# Binding a helical surface of a Streptomyces PucR family regulator

This site asks a binder to cover exposed methionine, leucine and aromatic side chains while accommodating the arginines and glutamates around them. Burying nonpolar surface is generally favorable, but stripping water from a charge without offering a partner is costly. The target is a PucR family transcriptional regulator from an unclassified Streptomyces, possibly just one domain of it.

Target sequence: MRLEPERRVFAVAELRVPQLVAMAVRQERARCAEALLSGLHEREDWPVLRETLVAWAECGFQLVGTARRLAVHRNTLLYRLAKIEELSTRDVRDPRTAMALYLACLADAL

Starting minibinder, 81 residues in three helices: NIEKLLKAFEKFFEKVKESEDEDEDDDDKDEIIVVIVLMFAIVEKMEEKLEKRGGGDSDEKKKIKELYEFLEKQFEKFLNN

Structure prediction before any mutation:
């Protein structure tokens, strides 16, 4: 399906506005994403888990690059990722999950 | 920082593009749409913070605009696929 010619001229502005409206309607989902982090956020080792999530996404979801950035052995990174998966009950190797958690971490800092 | 955020977004879309074949289902598309919406929300919040600090320098404003344009292009591609 293709957009109407008029819609293409306004696509940039219209996409931003519809996305902002969808965000307002789904504030509940943004709060749920932050609540999901609450199980992680409450942990004593949360700073390590948060650092791991941020590095994972920013290094492109790759073990070698992420371990290098965190200055840990690959096995340590695998352990941290497995812990996050257990606590979140999500597959952190899935880019969609990893990005959502990363964005939740950024929203919490902002 | 803004540049690391853009690189993370680029890597994300590269990864999801690798799964663009006939077997992708509607649930996968819905999850990607949710992620894109969250990306827009983060960029909006960063822009808001820069405006409160006196607008940031011209490089920061340009990078924010580039993030918006990148996300809008990716979103359009996704909806038209």
């Amino acid at each position: 399906m293709r957009l109407e010619p008029e819609r293409r001229v306004f696509a940039v502005a219209e996409l931003r506005v519809p996305q902002l409206v969808a965000m307002a309607v789904r504030q509940e989902r943004a709060r749920c994403a932050e609540a999901l982090l609450s199980g992680l956020h409450e942990r004593e080792d949360w700073p390590v888990l948060r650092e791991t999530l941020v590095a994972w996404a920013e290094c492109g979801f790759q073990l070698v690059g992420t371990a290098r950035r965190l200055a840990v052995h690959r096995n340590t990174l695998l352990y941290r990722l497995a812990k996050i998966e257990e606590l979140s009950t999500r597959d952190v190797r899935d880019p969609r999950t990893a990005m959502a958690l990363y964005l939740a971490c950024l929203a919490d800092a902002l | 920082n803004i540049e690391k955020l853009l690189k993370a977004f680029e890597k994300f879309f590269e990864k999801v593009k690798e799964s663009e074949d006939e077997d992708e289902d509607d649930d996968d598309k819905d999850e990607i749409i949710v992620v894109i919406v969250l990306m827009f929300a983060i960029v909006e919040k960063m822009e808001e913070k820069l405006e409160k600090r006196g607008g940031g320098d011209s490089d920061e404003k340009k990078k924010i605009k580039e993030l918006y344009e990148f996300l809008e292009k990716q979103f359009e591609k996704f909806l038209n696929n």

All structures and binding outcomes here are computed predictions, not measurements. Each candidate is made from the best design so far, called the reference, and compared with it. Mutations carry forward only when a candidate becomes the reference.

## The central patch and its surroundings

V34E replaces binder Val34, a second-helix residue with no lasting target contact. When it is applied, predicted binding strengthens, and this candidate becomes the reference. Glu34 has no steady partner either, so the contacts do not explain the gain, though an acid may suit this arginine-rich surface.

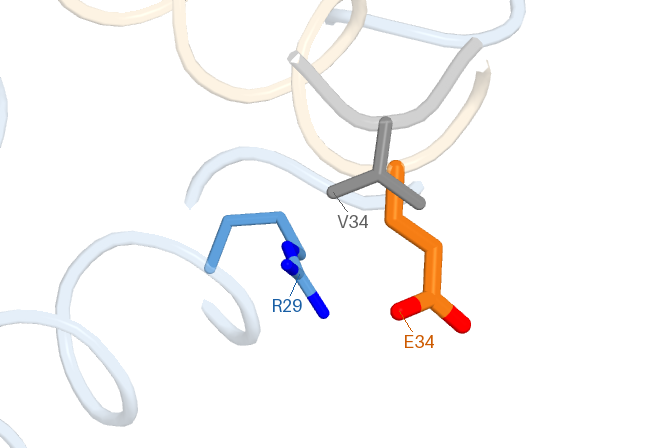
V34E near target Arg29, with the old side chain gray, the new one orange and the target's residues blue. Here and below, any dashes link polar atoms that lie close in one sampled model; the description keeps to bonds found in a majority of the models.

In A8D/F9W/F40L/I42F, the original binder residues all meet the target: Ala8 at Glu58 and Tyr102, Phe9 at Met99 and Leu103, Phe40 at Pro18, and Ile42 at Leu103, Leu106 and Ala107. The resulting binder is predicted to be far looser than the reference. Trp9 and Phe42 retain nonpolar contacts, but Asp8 sits near target Glu58 and several first-helix contacts disappear. Repulsion between the acids is one plausible contributor.

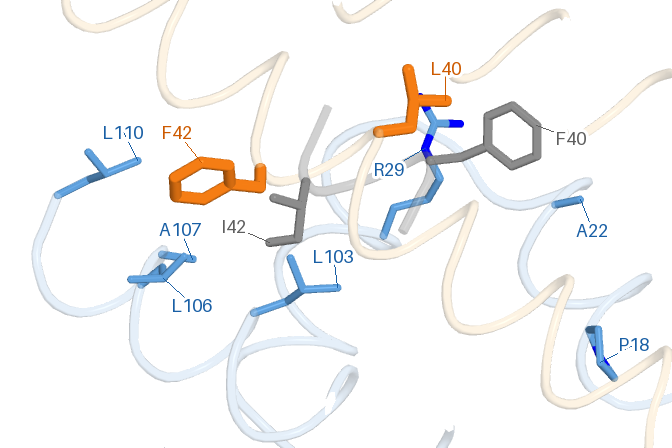
I42F and F40L with target residues including Pro18, Leu103, Leu106 and Leu110.

K77A shortens a third-helix lysine that does not engage the target. It appears to have essentially no effect on modelled binding. Ala77 is likewise out of contact, which probably explains the tolerance.

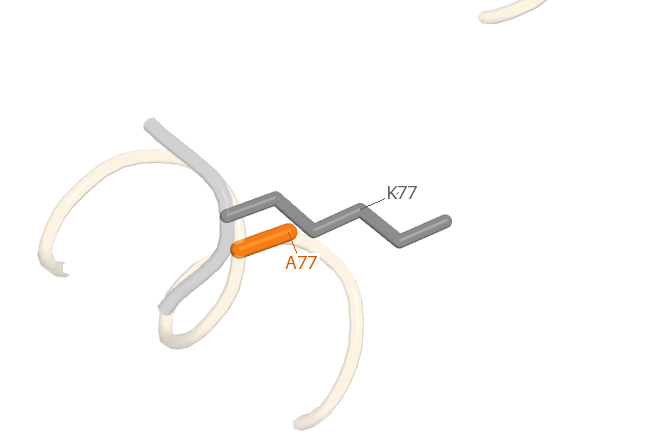
K77A, with no target residue close enough to draw.

## The first helix and its neighbors

F12Q/F40L/E44Q/L79F alters binder Phe12, which nestles among target Phe61, Pro95, Arg96 and Met99. Binder Phe40 touches target Pro18, Glu44 pairs with target Arg26, and Leu79 grazes target Val17. Carrying these mutations, the binder is predicted to be much weaker than the reference. It shifts, and Gln12 keeps only target Phe61. Losing the ring's broad packing is a likely cause, though not an isolated one.

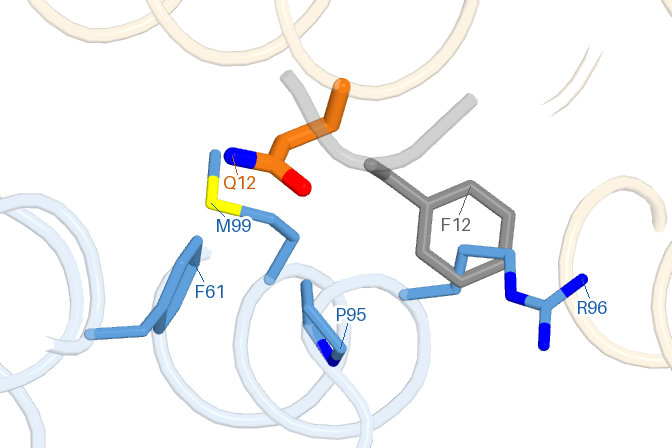
F12Q with target Phe61, Pro95, Arg96 and Met99.

A8N/V35D/F40S/E72W changes binder Ala8, against target Glu58 and Tyr102, and Val35, against target Arg96 and Met99. Binder Phe40 and Glu72 both touch target Pro18, and Glu72 also pairs with target Arg16. With this set applied, computed binding weakens sharply. No reliable pose emerges, so new contacts cannot be read, but polar groups at two packed positions may be expensive to bury.

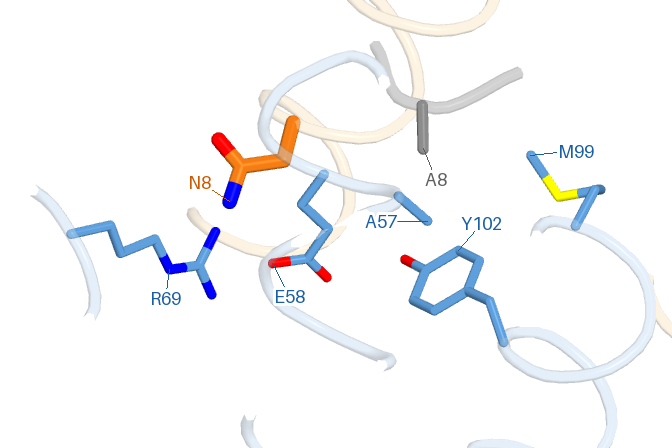
A8N laid onto the reference's pose, with target Ala57, Glu58, Arg69, Met99 and Tyr102.

K15E/E34Y/M39W/E44R replaces binder Lys15 (on target Phe61 and Pro95), the unengaged Glu34, Met39 (on target Met99 and Leu103) and Glu44 (paired with target Arg26). The result is a far looser binder than the reference in the prediction. Its placement is too uncertain to show why, although either charge reversal or crowding by tryptophan could contribute.

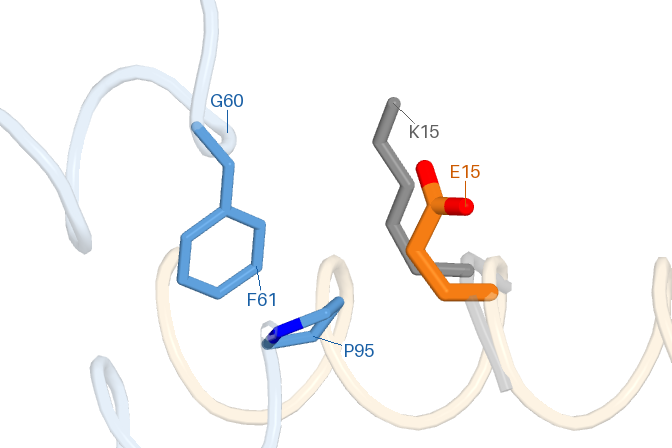
K15E laid onto the reference's pose, with target Gly60, Phe61 and Pro95.

K15M changes only the lysine lying against target Phe61 and Pro95. It appears to impair predicted binding severely. Met15 keeps both partners and adds target Arg96 and Met99, but the binder moves, separating Leu5 from target Tyr102 and Phe9 from target Met99. Lysine's nonpolar stem and water-seeking positive tip may help hold the helix in register. More contacts at one residue need not mean a better interface.

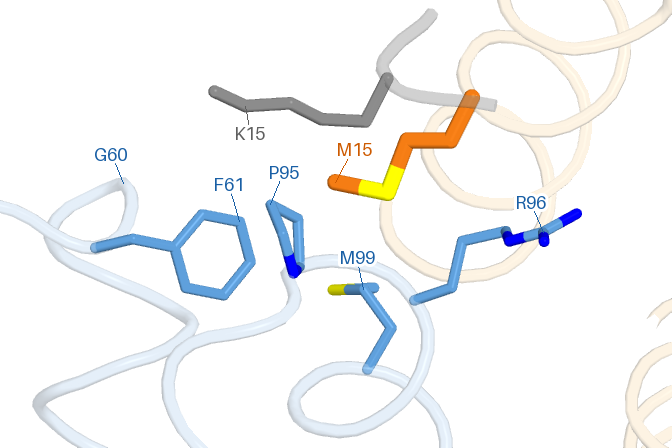
K15M with target Gly60, Phe61, Pro95, Arg96 and Met99.

K4L/F9P/F40M affects binder Lys4 (on target Glu58, near Arg69), Phe9 (on target Met99 and Leu103) and Phe40 (on target Pro18). Carrying it, the binder is expected to be about as strong as the reference. Leu4 brushes target Tyr102, Pro9 keeps target Met99, and Met40 is free. Proline usually strains a helix, but the pose shifts, and new second-helix contacts with target Arg29 and Ala33 may compensate.

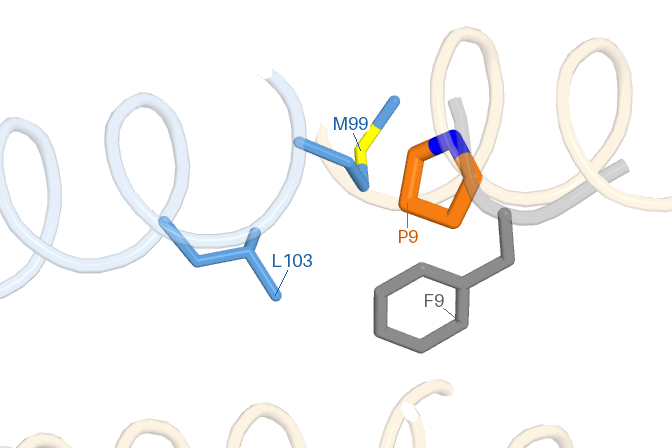
F9P with target Met99 and Leu103.

## The paired helices and their polar edges

E44R alone reverses the charge of binder Glu44, the salt-bridge partner of target Arg26. When it is applied, modelled binding should persist largely unchanged. Arg44 only grazes target Val21, suggesting that the bridge contributes little and that this mutation alone does not explain the K15E/E34Y/M39W/E44R result.

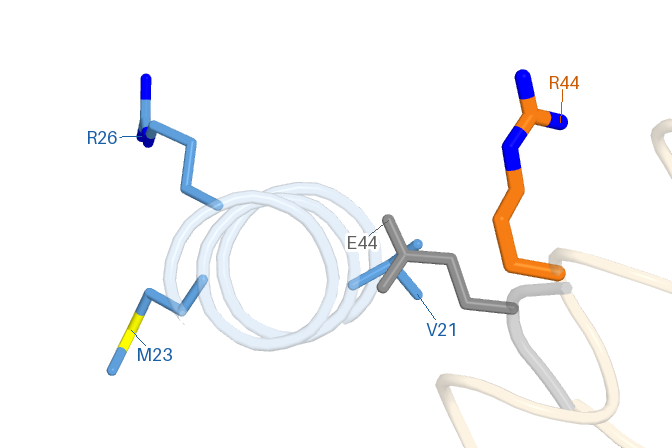
E44R with target Val21, Met23 and Arg26.

Under evaluation next is M39V, where the binder's methionine rests on target Met99 and Leu103. The resulting binder is predicted to be looser than the reference. Val39 scarcely reaches target Leu103, and the pose changes. A short, branched side chain probably cannot fill the space that flexible methionine occupies.

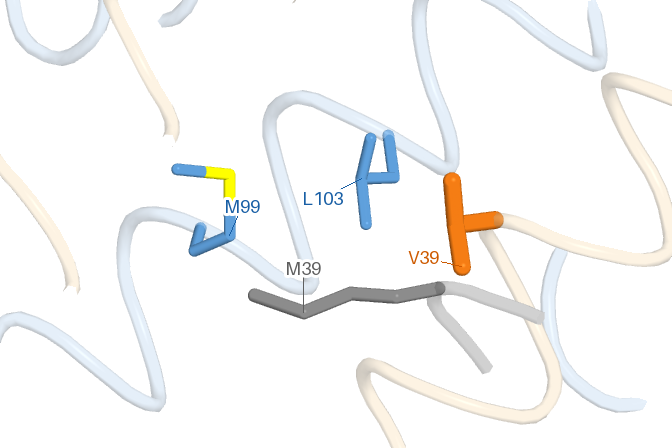
M39V with target Met99 and Leu103.

F9S/D28M/M46S/E72Y replaces binder Phe9 (on target Met99 and Leu103), Met46 (on target Leu110), and Asp28 and Glu72, which pair with target Arg96 and Arg16 respectively. It appears to impair computed binding greatly. Ser9 just reaches target Met99, Met28 lies against target Arg96, and Ser46 and Tyr72 are unengaged. Since an earlier candidate tolerates losing Phe9, the combined loss of packing and charge pairs is a likelier explanation than that ring alone.

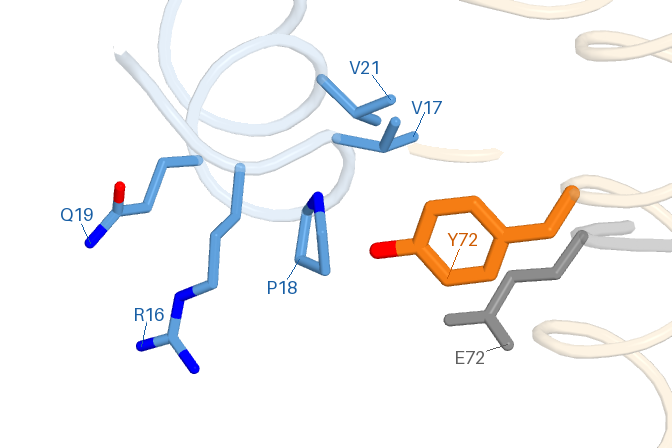
E72Y with target Arg16, Val17, Pro18, Gln19 and Val21.

A8M/F40M/E44Q changes binder Ala8 (on target Glu58 and Tyr102), Phe40 (on target Pro18) and Glu44 (paired with target Arg26). With these mutations, the binder is expected to be far weaker than the reference. Met40 and Gln44 are free. Met8 adds target Ala57, but binder Lys11 leaves target Gly60 and Phe12 leaves target Phe61. Positions 40 and 44 tolerate change elsewhere, so bulk at position 8 is the leading suspect, perhaps wedging the helix away.

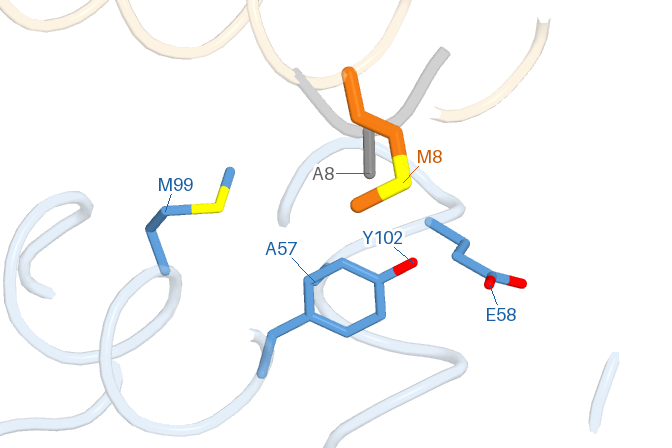
A8M with target Ala57, Glu58, Met99 and Tyr102.

## The rim from target Glu58 to Arg96

K4R/S19E/I32T involves binder Lys4 (on target Glu58, near Arg69), the unengaged Ser19, and Ile32 (on target Arg96). When it is applied, predicted binding strengthens, making this the new reference. Arg4 keeps the lysine's neighbors. Glu19 forms a salt bridge with target Arg96, while binder Asp28 trades its own bridge for packing and Thr32 touches that arginine lightly. The new pairing may be better placed, but no mutation is tested alone.

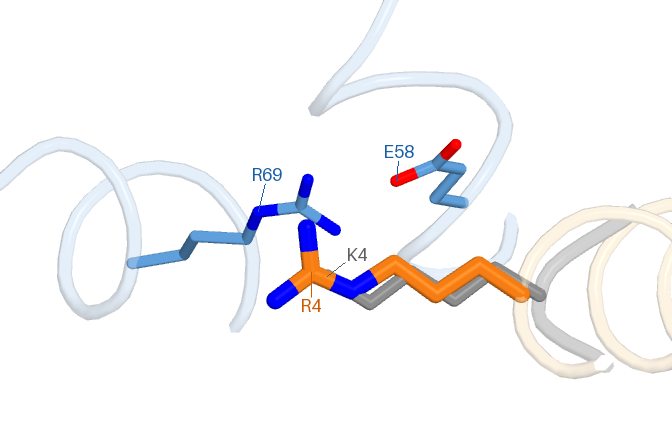
K4R with target Glu58 and Arg69.

F12Y/E44D/E72A/F75K alters binder Phe12, among target Phe61, Pro95, Arg96 and Met99, and Glu44, now only skimming target Ala22 and Arg26. Binder Glu72 and Phe75 lack steady partners in this reference. The resulting binder is modelled as about equally tight. Despite a shifted pose, Tyr12 keeps the ring's partners, while the other new residues are free. Retaining an aromatic ring probably preserves the packing.

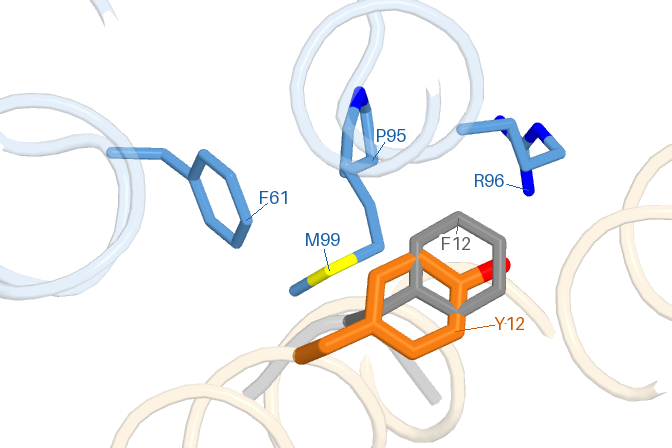
F12Y with target Phe61, Pro95, Arg96 and Met99.

K11G/E14K/D28Q changes binder Lys11 (on target Gly60), the unengaged Glu14, and Asp28 (on target Arg96). It appears to leave predicted binding much the same. Gly11 brushes target Gly60 and Phe61, Lys14 stays free, and Gln28 still meets target Arg96. A charge at binder position 28 seems dispensable with Glu19 present.

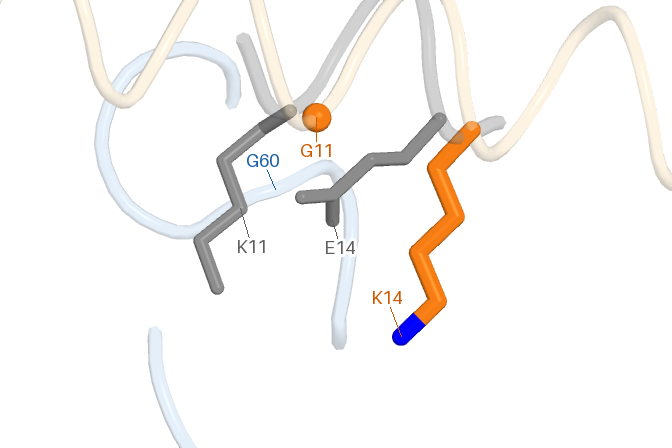
K11G and E14K with target Gly60.

F12Y/F40Y/E44Y/K45L revisits binder Phe12 in its pocket beside target Phe61, along with Phe40 (on target Val21), Glu44 (skimming target Ala22 and Arg26) and Lys45 (on target Arg29 and Leu110). Carrying this set, the binder is predicted to be much weaker than the reference. Tyr40 is free, Tyr44 meets target Ala22 and Val25, and Leu45 keeps the lysine's partners. Tyr12 slides onto target Met99, Ala100 and Leu103. Because F12Y is tolerated earlier, its companions or the combination probably displace the binder.

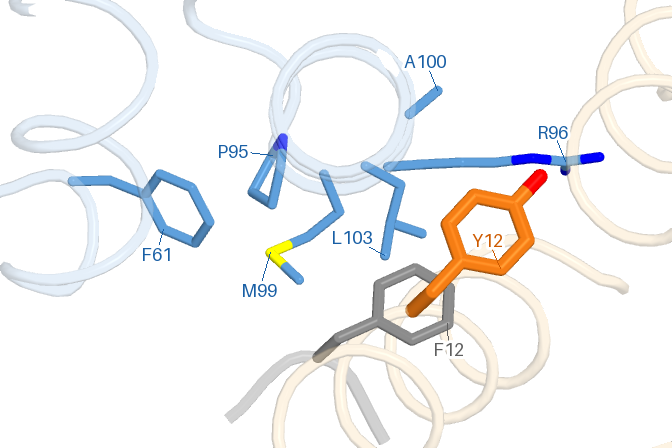
F12Y with target Phe61, Pro95, Arg96, Met99, Ala100 and Leu103.

K11D/V16Q/D28E/F40M replaces binder Lys11 (on target Gly60), Val16 (grazing target Arg96), Asp28 (against that arginine) and Phe40 (on target Val21). When it is applied, computed binding should hold roughly steady. Asp11 and the binder's Glu28 keep those partners, Gln16 lightly touches target Pro95 and Arg96, and Met40 disengages. These peripheral positions seem permissive.

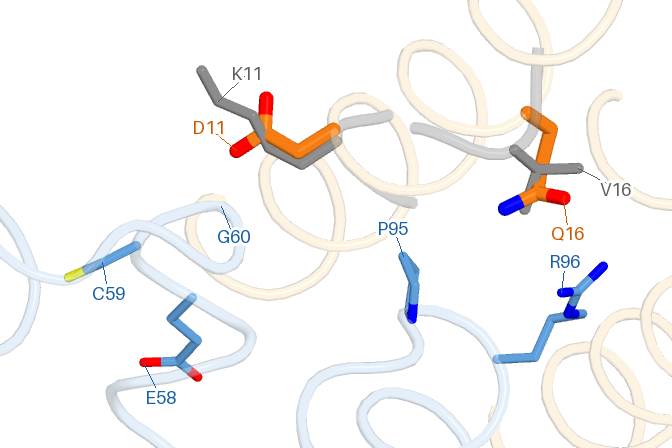
K11D and V16Q with target Glu58, Cys59, Gly60, Pro95 and Arg96.

## The surface around target Ala100 and Leu103

V16P/E19D/L38N changes binder Val16 and Glu19, which respectively graze and pair with target Arg96, and Leu38, on target Cys32 and Ala100. The resulting binder is predicted to be looser than the reference. Pro16 and Asp19 make no lasting contact, and Asn38 hardly reaches target Leu103. The shorter acid, lost nonpolar packing and a proline within the helix could each contribute.

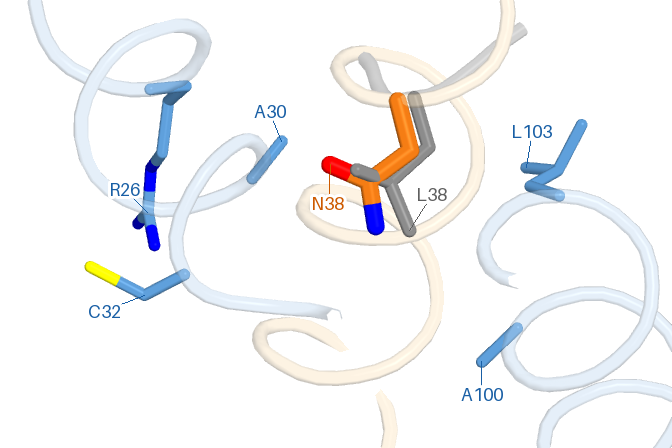
L38N with target Arg26, Ala30, Cys32, Ala100 and Leu103.

L38M/I42Y/M46L/G56Y alters binder Leu38 (on target Cys32 and Ala100), Ile42 (on target Leu103, Leu106 and Ala107), Met46 (on target Leu110) and the unengaged loop residue Gly56. It appears to improve predicted binding, and the candidate becomes the reference. Met38 spans target Glu28, Ala100 and Leu103. Tyr42 adds target Leu110, which Leu46 now only brushes, and Tyr56 stays free. Broader second-helix packing may explain the gain, though Phe42 also reaches target Leu110 in a much poorer candidate, so that contact is no guarantee.

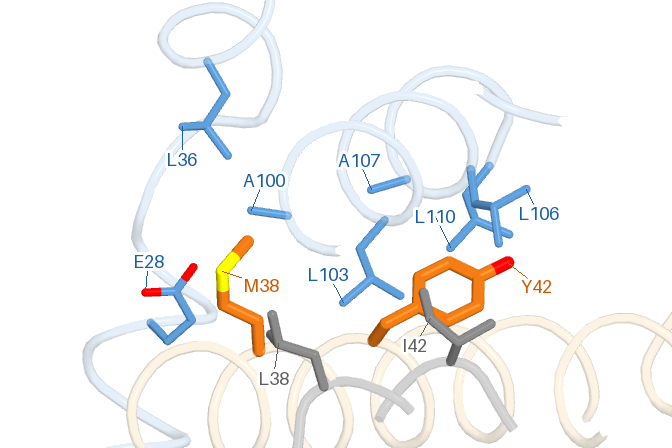
I42Y and L38M with target residues including Glu28, Ala100, Leu103, Leu106, Ala107 and Leu110.

## The interface as a whole

The best design carries K4R/S19E/I32T/V34E/L38M/I42Y/M46L/G56Y. It is predicted to bind far better than the starting design, with a confidently modelled interface.

Final sequence: NIERLLKAFEKFFEKVKEEEDEDEDDDDKDETIEVIVMMFAYVEKLEEKLEKRGGYDSDEKKKIKELYEFLEKQFEKFLNN

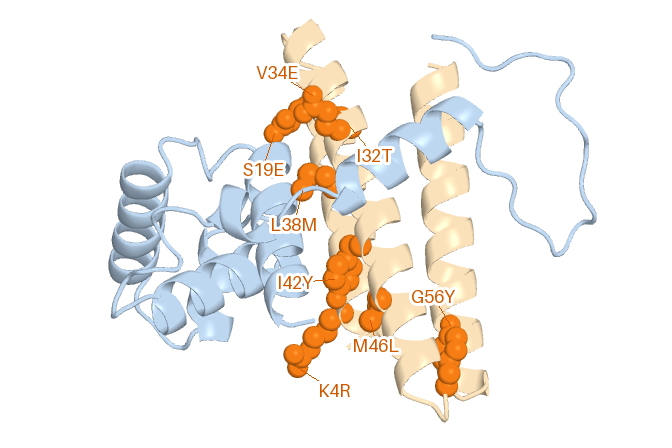
The final complex, with the target pale blue, the binder pale orange and side chains that differ from the start as orange spheres.

On the binder's first helix, the predictions favor a small residue at position 8, an aromatic ring at 12 beside target Phe61 and Pro95, and lysine at 15. On the second, they favor nonpolar coverage of the target from Met99 to Leu110, supplied by binder Val35, Met38, Met39 and Tyr42. At the rim, they favor glutamate at binder position 19, long enough to pair with target Arg96, and glutamate at 34, for reasons the contacts leave open. Single mutations support Lys15, Glu34 and Met39, while the other preferences are inferred from combinations.

Binder positions 11, 14, 28, 40, 44, 72, 75 and 77 each accept some substitution with little predicted effect. The changes to avoid, according to the predictions, are larger or polar residues at 8, loss of the ring at 12, replacement of Lys15 or Met39, and polar residues at 35 or 38. Above all, they favor keeping the first helix seated against target Phe61 and Tyr102, since a larger side chain can gain local contacts while its neighbors lose theirs.